User: The target is human mitochondrial StAR-related lipid transfer protein 7 (STARD7): FQSSGVQHHPPEPKAQTEGNEDSEGKEQRWEMVMDKKHFKLWRRPITGTHLYQYRVFGTYTDVTPRQFFNVQLDTEYRKKWDALVIKLEVIERDVVSGSEVLHWVTHFPYPMYSRDYVYVRRYSVDQENNMMVLVSRAVEHPSVPESPEFVRVRSYESQMVIRPHKSFDENGFDYLLTYSDNPQTVFPRYCVSWMVSSGMPDFLEKLHMATLKAKN

The starting antibody Fv, numbered sequentially along each chain, is: VH: QVQLQESGPGLVKPSETLSLTCTVSGGSISNYYWTWIRQPPGKGLEWIGYIYYSGMTRYNPSLKSRATISVDTSKNQFSLKLSSVTAADTAVYYCAREGYSVLWDYFDSWGQGTLVTVSS VL: AIQMTQSPSSLSASVGDRVTITCRASQDIKNSLSWYQQKPGKAPKLLIYKASSLQSGVPSRFAGRGSGTDFTLTISSLQPEDFATYYCLQDNNYPWTFGQGTKVEIK

Predicted complex (target, then binder):
């Protein structure tokens, strides 16, 4: 696991990528676009589009990995601290596999229409490898057909790996987030630029603040 | 209103360690990033490094092998040590507070600065 | 490291003049730029952060603009207390780097 390499980002209304090509015969490299005190952000273009994949590597020393993990899983709490969320609900839960299907409807910056996501997520605590993992992928679900009210994001993948500095219940950890989207999502170029300058950074800040508040 | 005040010797001999302390008053050191910045006489500003109140640090690569920043939350203070100094380290040293944001590094409060001269 | 180049290095102006100082980054820094004013013998003072946000207590005659690589600080009507050296700072990528400064002198 690279501490200075590529990073991951939790699922959010930002940056949907189009054109899945970077390892097929033309390698696209991750370029660092931010190197801030709490996180680093990289992106790489999706060939044939103006969209990007994103990675975030973040470090916190004032909250525990378990607190950070649990805050992201708590959909009711997410609706309280993330003002962009219009709807976030569990559509289906499979107790055998531990998978959940969620419907997430979120604001995008004016003048873009709100977008909705239908995705399956899985999460686990891997004691042997000393990490926590959250993985999400877009799916179709019969109970949630597309609505003309929202732009359906048809394909995306998200993966977050959280590694404690000490233990899951002591302050300090690194996380790595990768977020990929699908070219079916239409983003104006100015929105892609805004997302890197404000959207993703603001979300990461709010997630940190929400984790701190949940700790107490 | 938070106030910062640098203290320490104004004269340091070559090859020795420069040691400065910044005392924070009118506010708590907790939940903020604390920074050292220096300015050689008649020249521009150079970022030295920061410390988060929990102890996490980051340094300008040009000074990383020689600089150490520490924090003492019980005294509401943070400190800079710069080892193996030369005349090139003569500068006004400022301590500063970063604005409350994990995203942007801007310095919303500064100490008055203290001149440290490196000479025999 | 990201180089920050200010221009001009110095300028002379009269009270009431409109003054514009530029800062150019060697690569895209989005809006991660701040502006500082420093008077002789004094610590720098924050004027603008996030490229265009005015710090509390700073007069509205100061305005920051720009994104990406090209940024400006404008003083719409120069006052006697505005004669100082101005620095930009980028905070998009470690290490944080200042421009070399622009000295605004009385004509």
């Amino acid at each position: 696991f690279q501490s200075s390499g590529v990073q991951h980002h939790p699922p959010e209304p930002k940056a949907q990528t189009e054109g899945n090509e970077d390892s097929e015969g033309k390698e696209q490299r991750w370029e660092m676009v931010m190197d801030k005190k709490h996180f680093k952000l990289w992106r790489r273009p999706i060939t044939g589009t103006h969209l990007y994949q994103y990675r975030v590597f973040g470090t916190y020393t004032d909250v525990t990995p378990r607190q950070f993990f649990n805050v992201q899983l708590d959909t009711e709490y997410r609706k309280k601290w993330d003002a962009l969320v219009i709807k976030l609900e569990v559509i289906e839960r499979d107790v055998v596999s531990g998978s959940e299907v969620l419907h997430w409807v979120t604001h995008f910056p004016y003048p873009m229409y709100s977008r909705d996501y239908v995705y399956v997520r899985r999460y686990s605590v891997d004691q042997e490898n000393n990490m926590m993992v959250l993985v999400s992928r877009a799916v179709e679900h019969p109970s949630v057909p597309e609505s003309p009210e929202f732009v359906r994001v048809r394909s995306y993948e998200s993966q977050m790996v959280i590694r404690p500095h000490k233990s899951f219940d002591e302050n300090g950890f690194d996380y790595l987030l990768t977020y990929s989207d699908n070219p079916q999502t239409v983003f104006p170029r100015y929105c892609v630029s805004w997302m890197v300058s404000s959207g993703m950074p603001d979300f990461l800040e709010k997630l940190h603040m929400a984790t701190l508040k949940a700790k107490n | 209103q938070v106030q910062l005040q640098e203290s320490g010797p104004g004269l340091v001999k070559p090859s020795e360690t420069l040691s400065l302390t910044c005392t924070v008053s009118g506010g708590s050191i907790s939940n903020y990033y604390w920074t050292w910045i220096r300015q050689p006489p008649g020249k521009g500003l150079e970022w030295i490094g920061y410390i988060y109140y929990s102890g996490m640090t980051r340094y300008n690569p040009s000074l990383k092998s020689r600089a150490t920043i520490s924090v003492d939350t019980s005294k509401n203070q943070f400190s800079l040590k710069l080892s193996s100094v030369t005349a090139a380290d003569t500068a006004v040293y400022y301590c500063a507070r970063e604005g409350y944001s994990v995203l942007w590094d801007y310095f919303d409060s500064w100490g008055q600065g203290t001149l440290v001269t490196v000479s025999s | 490291a990201i180089q920050m180049t200010q221009s001009p290095s110095s300028l002379s102006a009269s009270v009431g003049d409109r003054v514009t100082i530029t800062c150019r980054a060697s690569q895209d820094i989005k809006n991660s730029l701040s502006w500082y004013q420093q008077k002789p013998g004094k610590a720098p003072k924050l004027l603008i952060y996030k490229a265009s946000s005015l710090q509390s207590g700073v007069p509205s005659r100061f305005a920051g603009r720009g994104s990406g690589t090209d940024f400006t600080l404008t003083i719409s009507s120069l006052q006697p207390e505005d004669f100082a050296t101005y620095y930009c700072l980028q905070d998009n990528n470690y290490p944080w780097t200042f421009g070399q400064g622009t000295k605004v002198e009385i004509k």

All structures and outcomes here come from prediction, not measurement.

Light Lys30 hydrogen-bonds to the backbone of target Val33 and lies against target Met34, Val196 and Ser197. What does Lys30 to Met do?

Advisor: Predicted affinity is about the same, so the start remains the running best. Of those contacts, methionine keeps only target Val196. Heavy-chain gains, including a hydrogen bond from Tyr53 to target Asp62, may offset the losses.

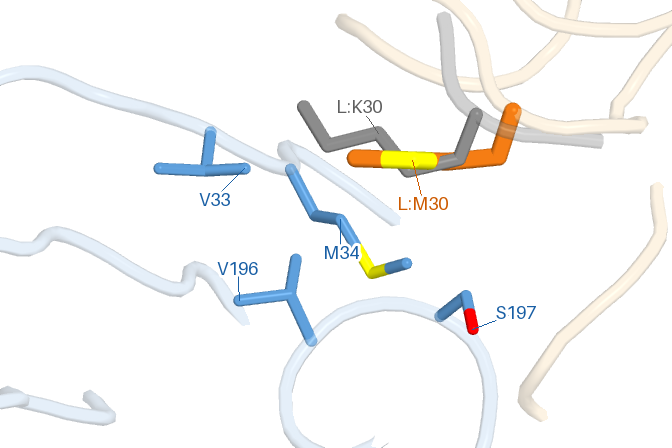
Light Lys30 to Met near target Val33, Met34, Val196 and Ser197, with the old side chain gray, the new one orange and target residues blue. Each close-up shows one of several predicted models, with close polar atoms joined by dashes; the description keeps to bonds found in a majority of the models.

User: Heavy Leu103 touches target Phe39, Pro201 and Glu205, and its backbone bonds to target Lys36. What about Leu103 to Asn?

Advisor: Computed binding goes up, making this the running best. Asparagine keeps the Lys36 bond and the Glu205 contact, and adds a hydrogen bond to the backbone of target Pro201. Its amide probably satisfies a carbonyl that leucine's side chain cannot.

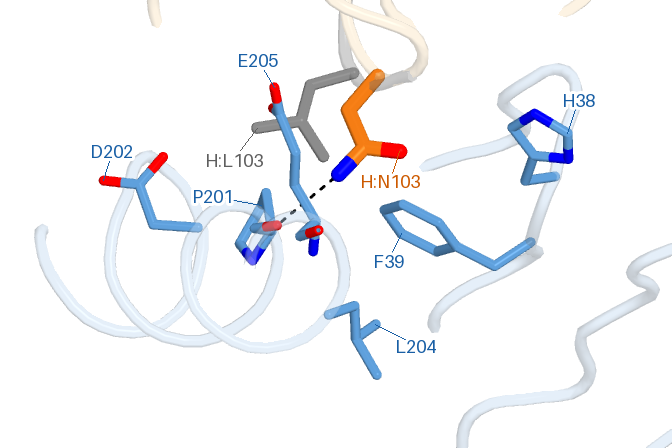
Heavy Leu103 to Asn among target Phe39, Pro201 and Glu205.

User: Light Asn92 hydrogen-bonds to the backbone of target Val33 and pairs backbone to backbone with target Asp35. How does Asn92 to His fare?

Advisor: It is predicted to be severely damaging and is dropped. No reliable pose emerges, so the new contacts are unknown. The bulkier ring may disrupt the close pairing with the target's strand.

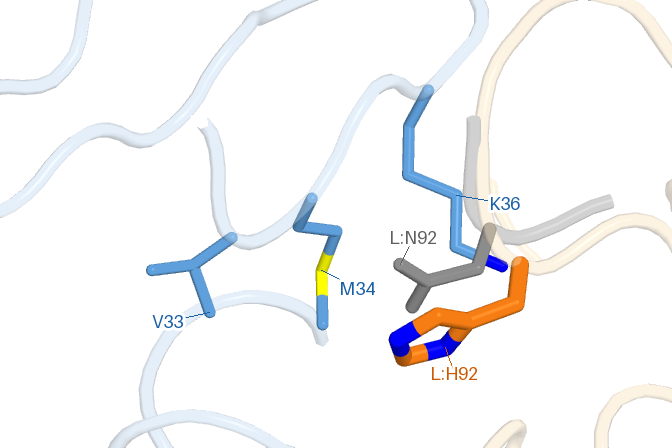
Light Asn92 to His beside target Val33, Met34 and Lys36.

User: Light Asn93 rests against target Asp35. What happens with Asn93 to Asp?

Advisor: Predicted affinity is far lower, and asparagine stays. The complex cannot be modelled with confidence, but repulsion between the new carboxylate and target Asp35 is a plausible cause.

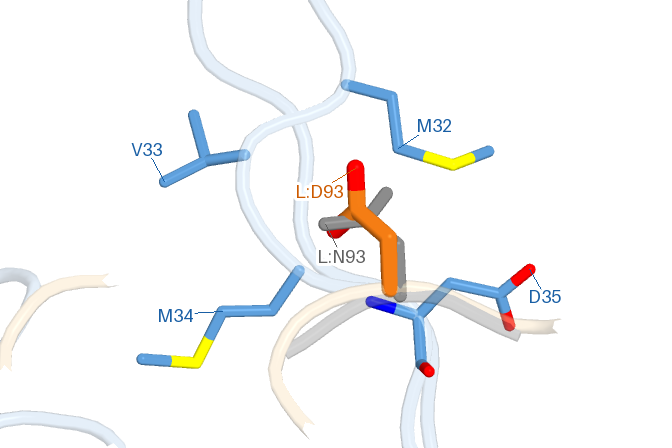
Light Asn93 to Asp alongside target Met32 through Asp35.

User: Heavy Tyr50 lies against target Lys37. What about Tyr50 to His?

Advisor: This mutation is expected to hurt badly, so the running best stands. There is no trustworthy pose to inspect, though the smaller ring may support the lysine's long side chain less well.

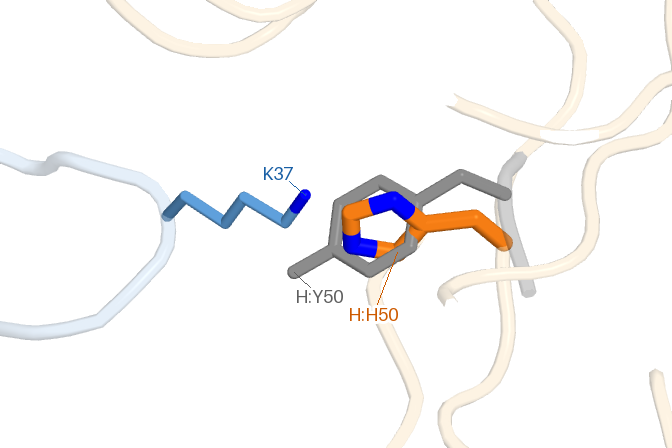
Heavy Tyr50 to His next to target Lys37.

User: Heavy Asn31 has no consistent contact with the target. What does Asn31 to His do?

Advisor: It is predicted to be tolerated, with no clear gain, and is not kept. Histidine only grazes target Leu212, which suggests a position at the rim of the interface.

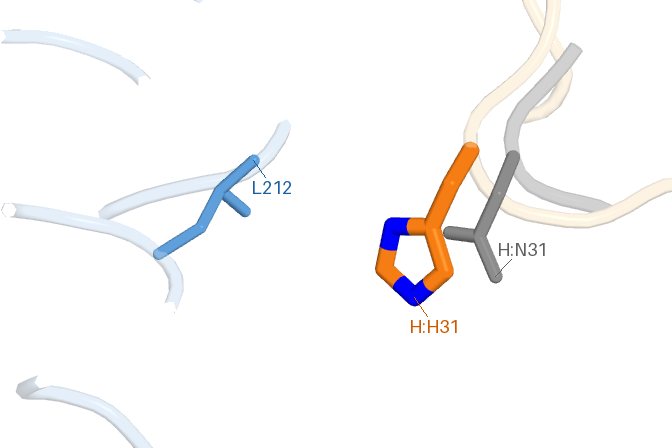
Heavy Asn31 to His near target Leu212.

User: In the running best, light Lys30 touches target Val33, Met34, Val196 and Ser197 and bonds to the Val33 backbone. How about Lys30 to Ile?

Advisor: Predicted affinity is higher, and this variant becomes the running best. Isoleucine gives up target Val33 but holds Met34, Val196 and Ser197. A compact, branched side chain seems to suit this largely nonpolar patch. Hydrophobicity alone is apparently not enough, since flexible methionine brings no gain in the starting design.

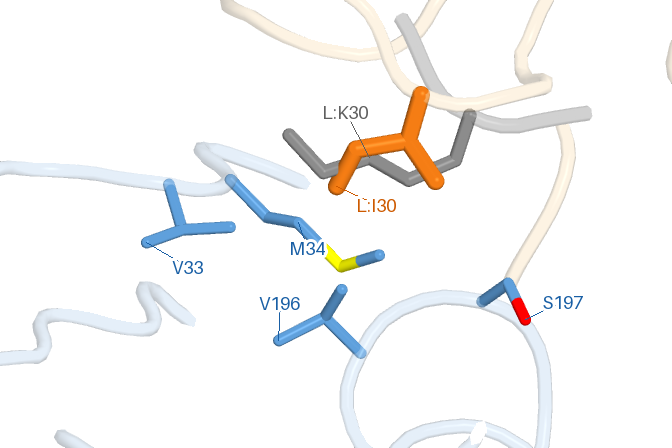
Light Lys30 to Ile with target Val33, Met34, Val196 and Ser197.

User: Heavy Val102 contacts target His38 and Glu205. What follows from Val102 to Asn?

Advisor: Computed binding holds level, so valine stays. Asparagine still touches target Glu205, hydrogen-bonds to target His208 and bonds through its backbone to target Lys37. These bonds may merely repay the cost of stripping water from polar groups.

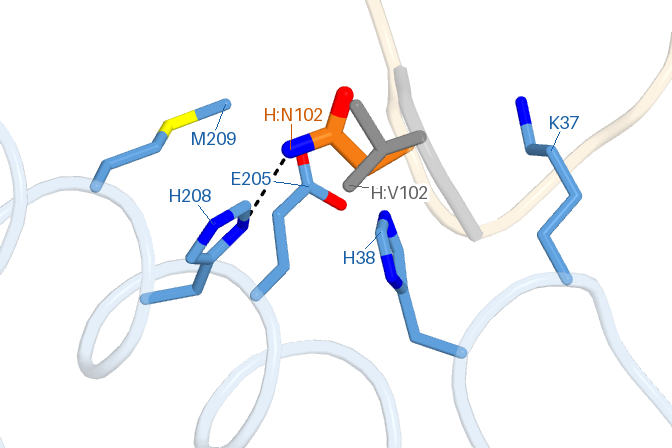
Heavy Val102 to Asn among target Lys37, His38, Glu205 and His208.

User: Light Trp96 leans on target Lys36. What about Trp96 to Gln?

Advisor: The mutation is predicted to be advantageous and joins the running best. Glutamine itself makes no lasting target contact. Elsewhere, heavy Tyr53 gains a hydrogen bond to target Asp62, while heavy Val102 and light Asn93 ease away from target Glu205 and Asp35, respectively. Removing the large ring may let the antibody settle differently, but the local contacts do not explain the gain.

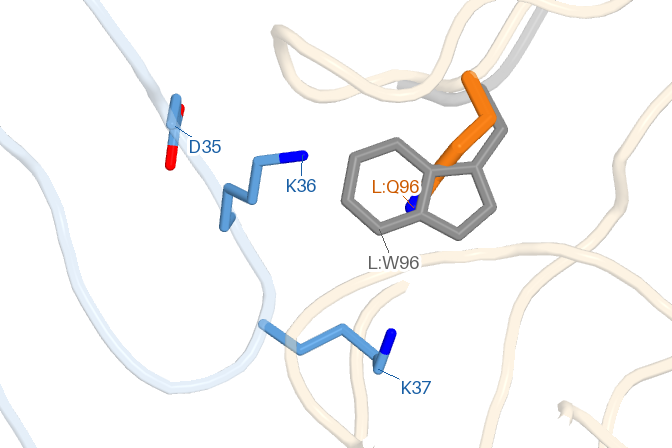
Light Trp96 to Gln near target Asp35, Lys36 and Lys37.

User: Heavy Tyr52 touches and hydrogen-bonds to target Asp62. How does Tyr52 to His compare?

Advisor: Computed binding goes down, and tyrosine is retained. Histidine keeps both interactions, but heavy Tyr53 loses its bond to target Asp62, heavy Ser54 its packing against target Thr61, and heavy Tyr100 its contact with target Met209. The smaller ring may shift the loops at a cost that new contacts from heavy Asn103 and Trp104 do not cover.

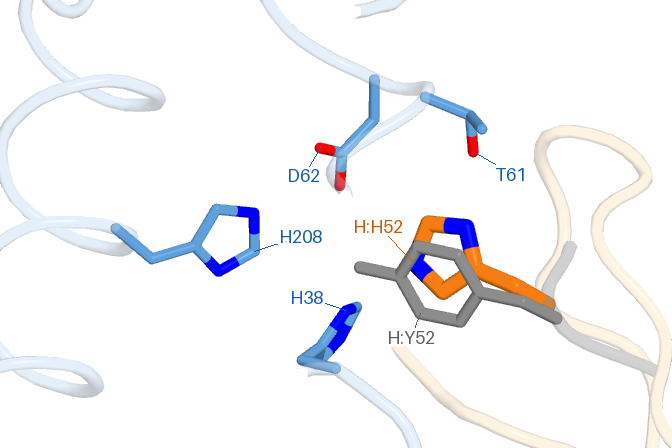
Heavy Tyr52 to His beside target His38, Thr61 and Asp62.

User: Heavy Trp104 only brushes target Lys36, Lys37, Ser197, Asp202 and Glu205. What does Trp104 to Asp do?

Advisor: Predicted affinity hardly moves, leaving the running best unchanged. Aspartate forms a salt bridge with target Lys36 and a backbone hydrogen bond to target Lys37. However, light Asp91 loses its own bridge to that Lys36, so the lysine seems just to trade partners.

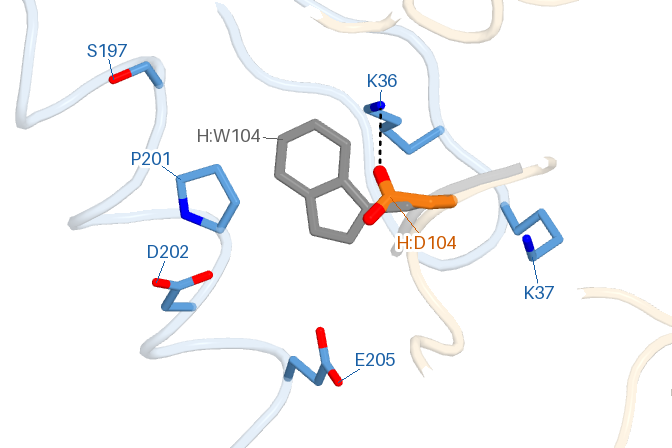
Heavy Trp104 to Asp among target Lys36, Lys37, Asp202 and Glu205.

User: Heavy Glu98 lies against target Lys37 in a salt bridge, and heavy Val102 now skims target His38 and Glu205. What about Glu98 to Arg together with Val102 to His?

Advisor: The pair is predicted to be roughly neutral and is not carried forward. Arginine puts a positive charge near target Lys37, while histidine meets target Pro201 and hydrogen-bonds to target Asp202 and Glu205. A loss and a gain may cancel, but neither mutation is seen alone.

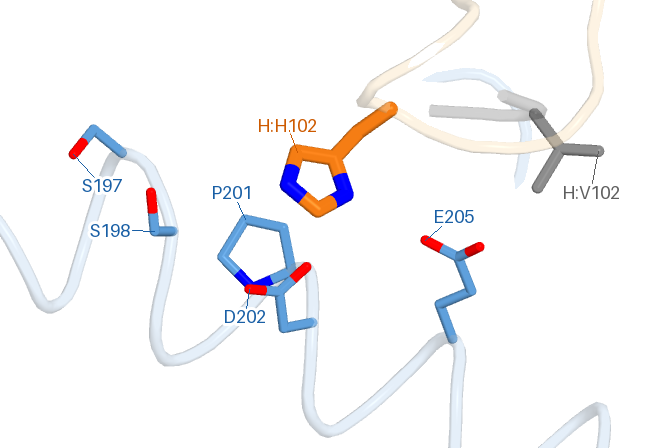
Heavy Val102 to His near target Pro201, Asp202 and Glu205, with the old binder superimposed on the new pose.

User: Heavy Met56 touches target Thr59, and light Ile30 covers target Met34, Val196 and Ser197. What if heavy Met56 to Glu is combined with light Ile30 to Tyr?

Advisor: Computed binding is much the same, so neither is adopted. Glutamate finds no stable partner, whereas tyrosine covers the isoleucine's patch plus target Val33. Heavy Tyr52 also moves from target Asp62 to Thr61. The patch appears to have room for a ring, though the two effects cannot be separated.

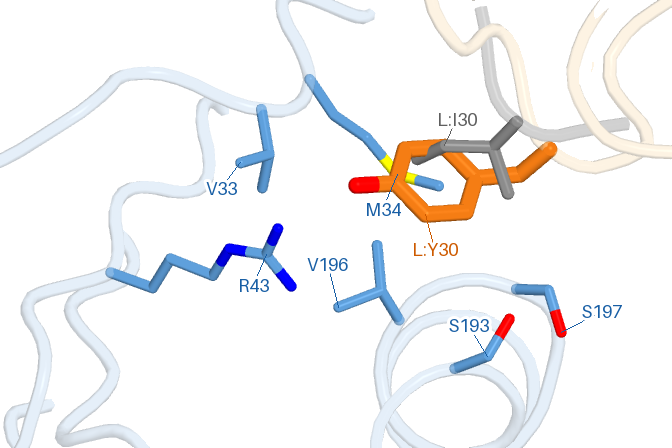
Light Ile30 to Tyr with target Val33, Met34, Val196 and Ser197.

User: With heavy Met56 still against target Thr59, what does Met56 to Asp do?

Advisor: It is expected to hurt, and methionine stays. Aspartate touches and hydrogen-bonds to target Thr61 instead, while heavy Tyr53, Ser54 and Tyr100 lose interactions with target Asp62, Thr61 and Met209, respectively. Despite some new CDR-H3 contacts, a short acidic side chain may pull CDR-H2 out of position near the acidic target Asp62.

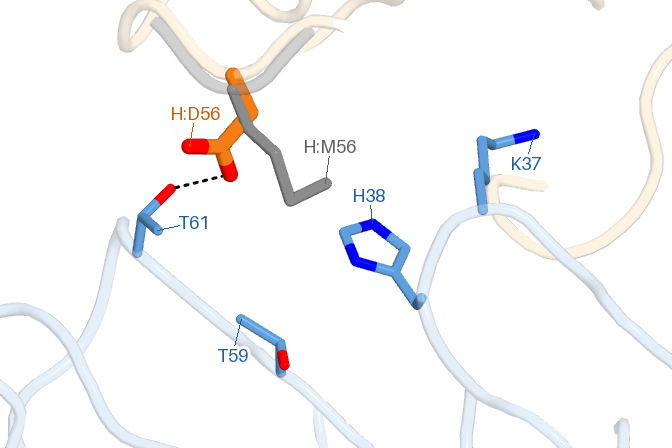
Heavy Met56 to Asp near target Thr59 and Thr61.

User: Which design is best overall, and what does this target want from a binder?

Advisor: The best design carries heavy Leu103 to Asn, light Lys30 to Ile and light Trp96 to Gln: VH: QVQLQESGPGLVKPSETLSLTCTVSGGSISNYYWTWIRQPPGKGLEWIGYIYYSGMTRYNPSLKSRATISVDTSKNQFSLKLSSVTAADTAVYYCAREGYSVNWDYFDSWGQGTLVTVSS VL: AIQMTQSPSSLSASVGDRVTITCRASQDIINSLSWYQQKPGKAPKLLIYKASSLQSGVPSRFAGRGSGTDFTLTISSLQPEDFATYYCLQDNNYPQTFGQGTKVEIK

Its predicted affinity is far higher than that of the start, and its modelled interface has moderate confidence.

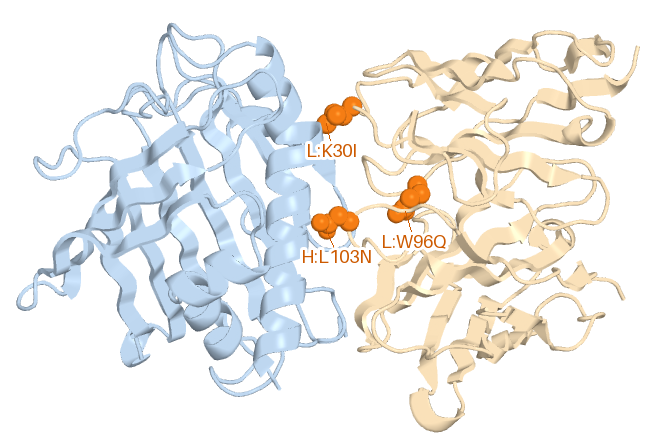
The whole final complex, with the target pale blue, the binder pale orange and side chains that differ from the start as orange spheres.

The predictions favor a binder built around target Asp35, Lys36 and Lys37. Their charges are met by heavy Arg58, light Asp91, and heavy Glu98 with Asp105, respectively. Light Asn92 and Tyr94 pair with the target backbone, and heavy Tyr33 and Tyr50 lie against target Lys37.

Around that core, they favor an amide at heavy 103 for the backbone of target Pro201, a branched nonpolar residue at light 30 for target Met34 and Val196, and glutamine over tryptophan at light 96. Heavy Tyr52, Tyr53, Ser54 and Met56 hold the target stretch from Thr59 to Asp62. Heavy 31, 102 and 104 accept the substitutions tried, without benefit.

The predictions disfavor histidine at light 92 or heavy 50 and aspartate at light 93 most strongly, followed by histidine at heavy 52 and aspartate at heavy 56. They also suggest weighing any new hydrogen bond or salt bridge against the contacts it displaces.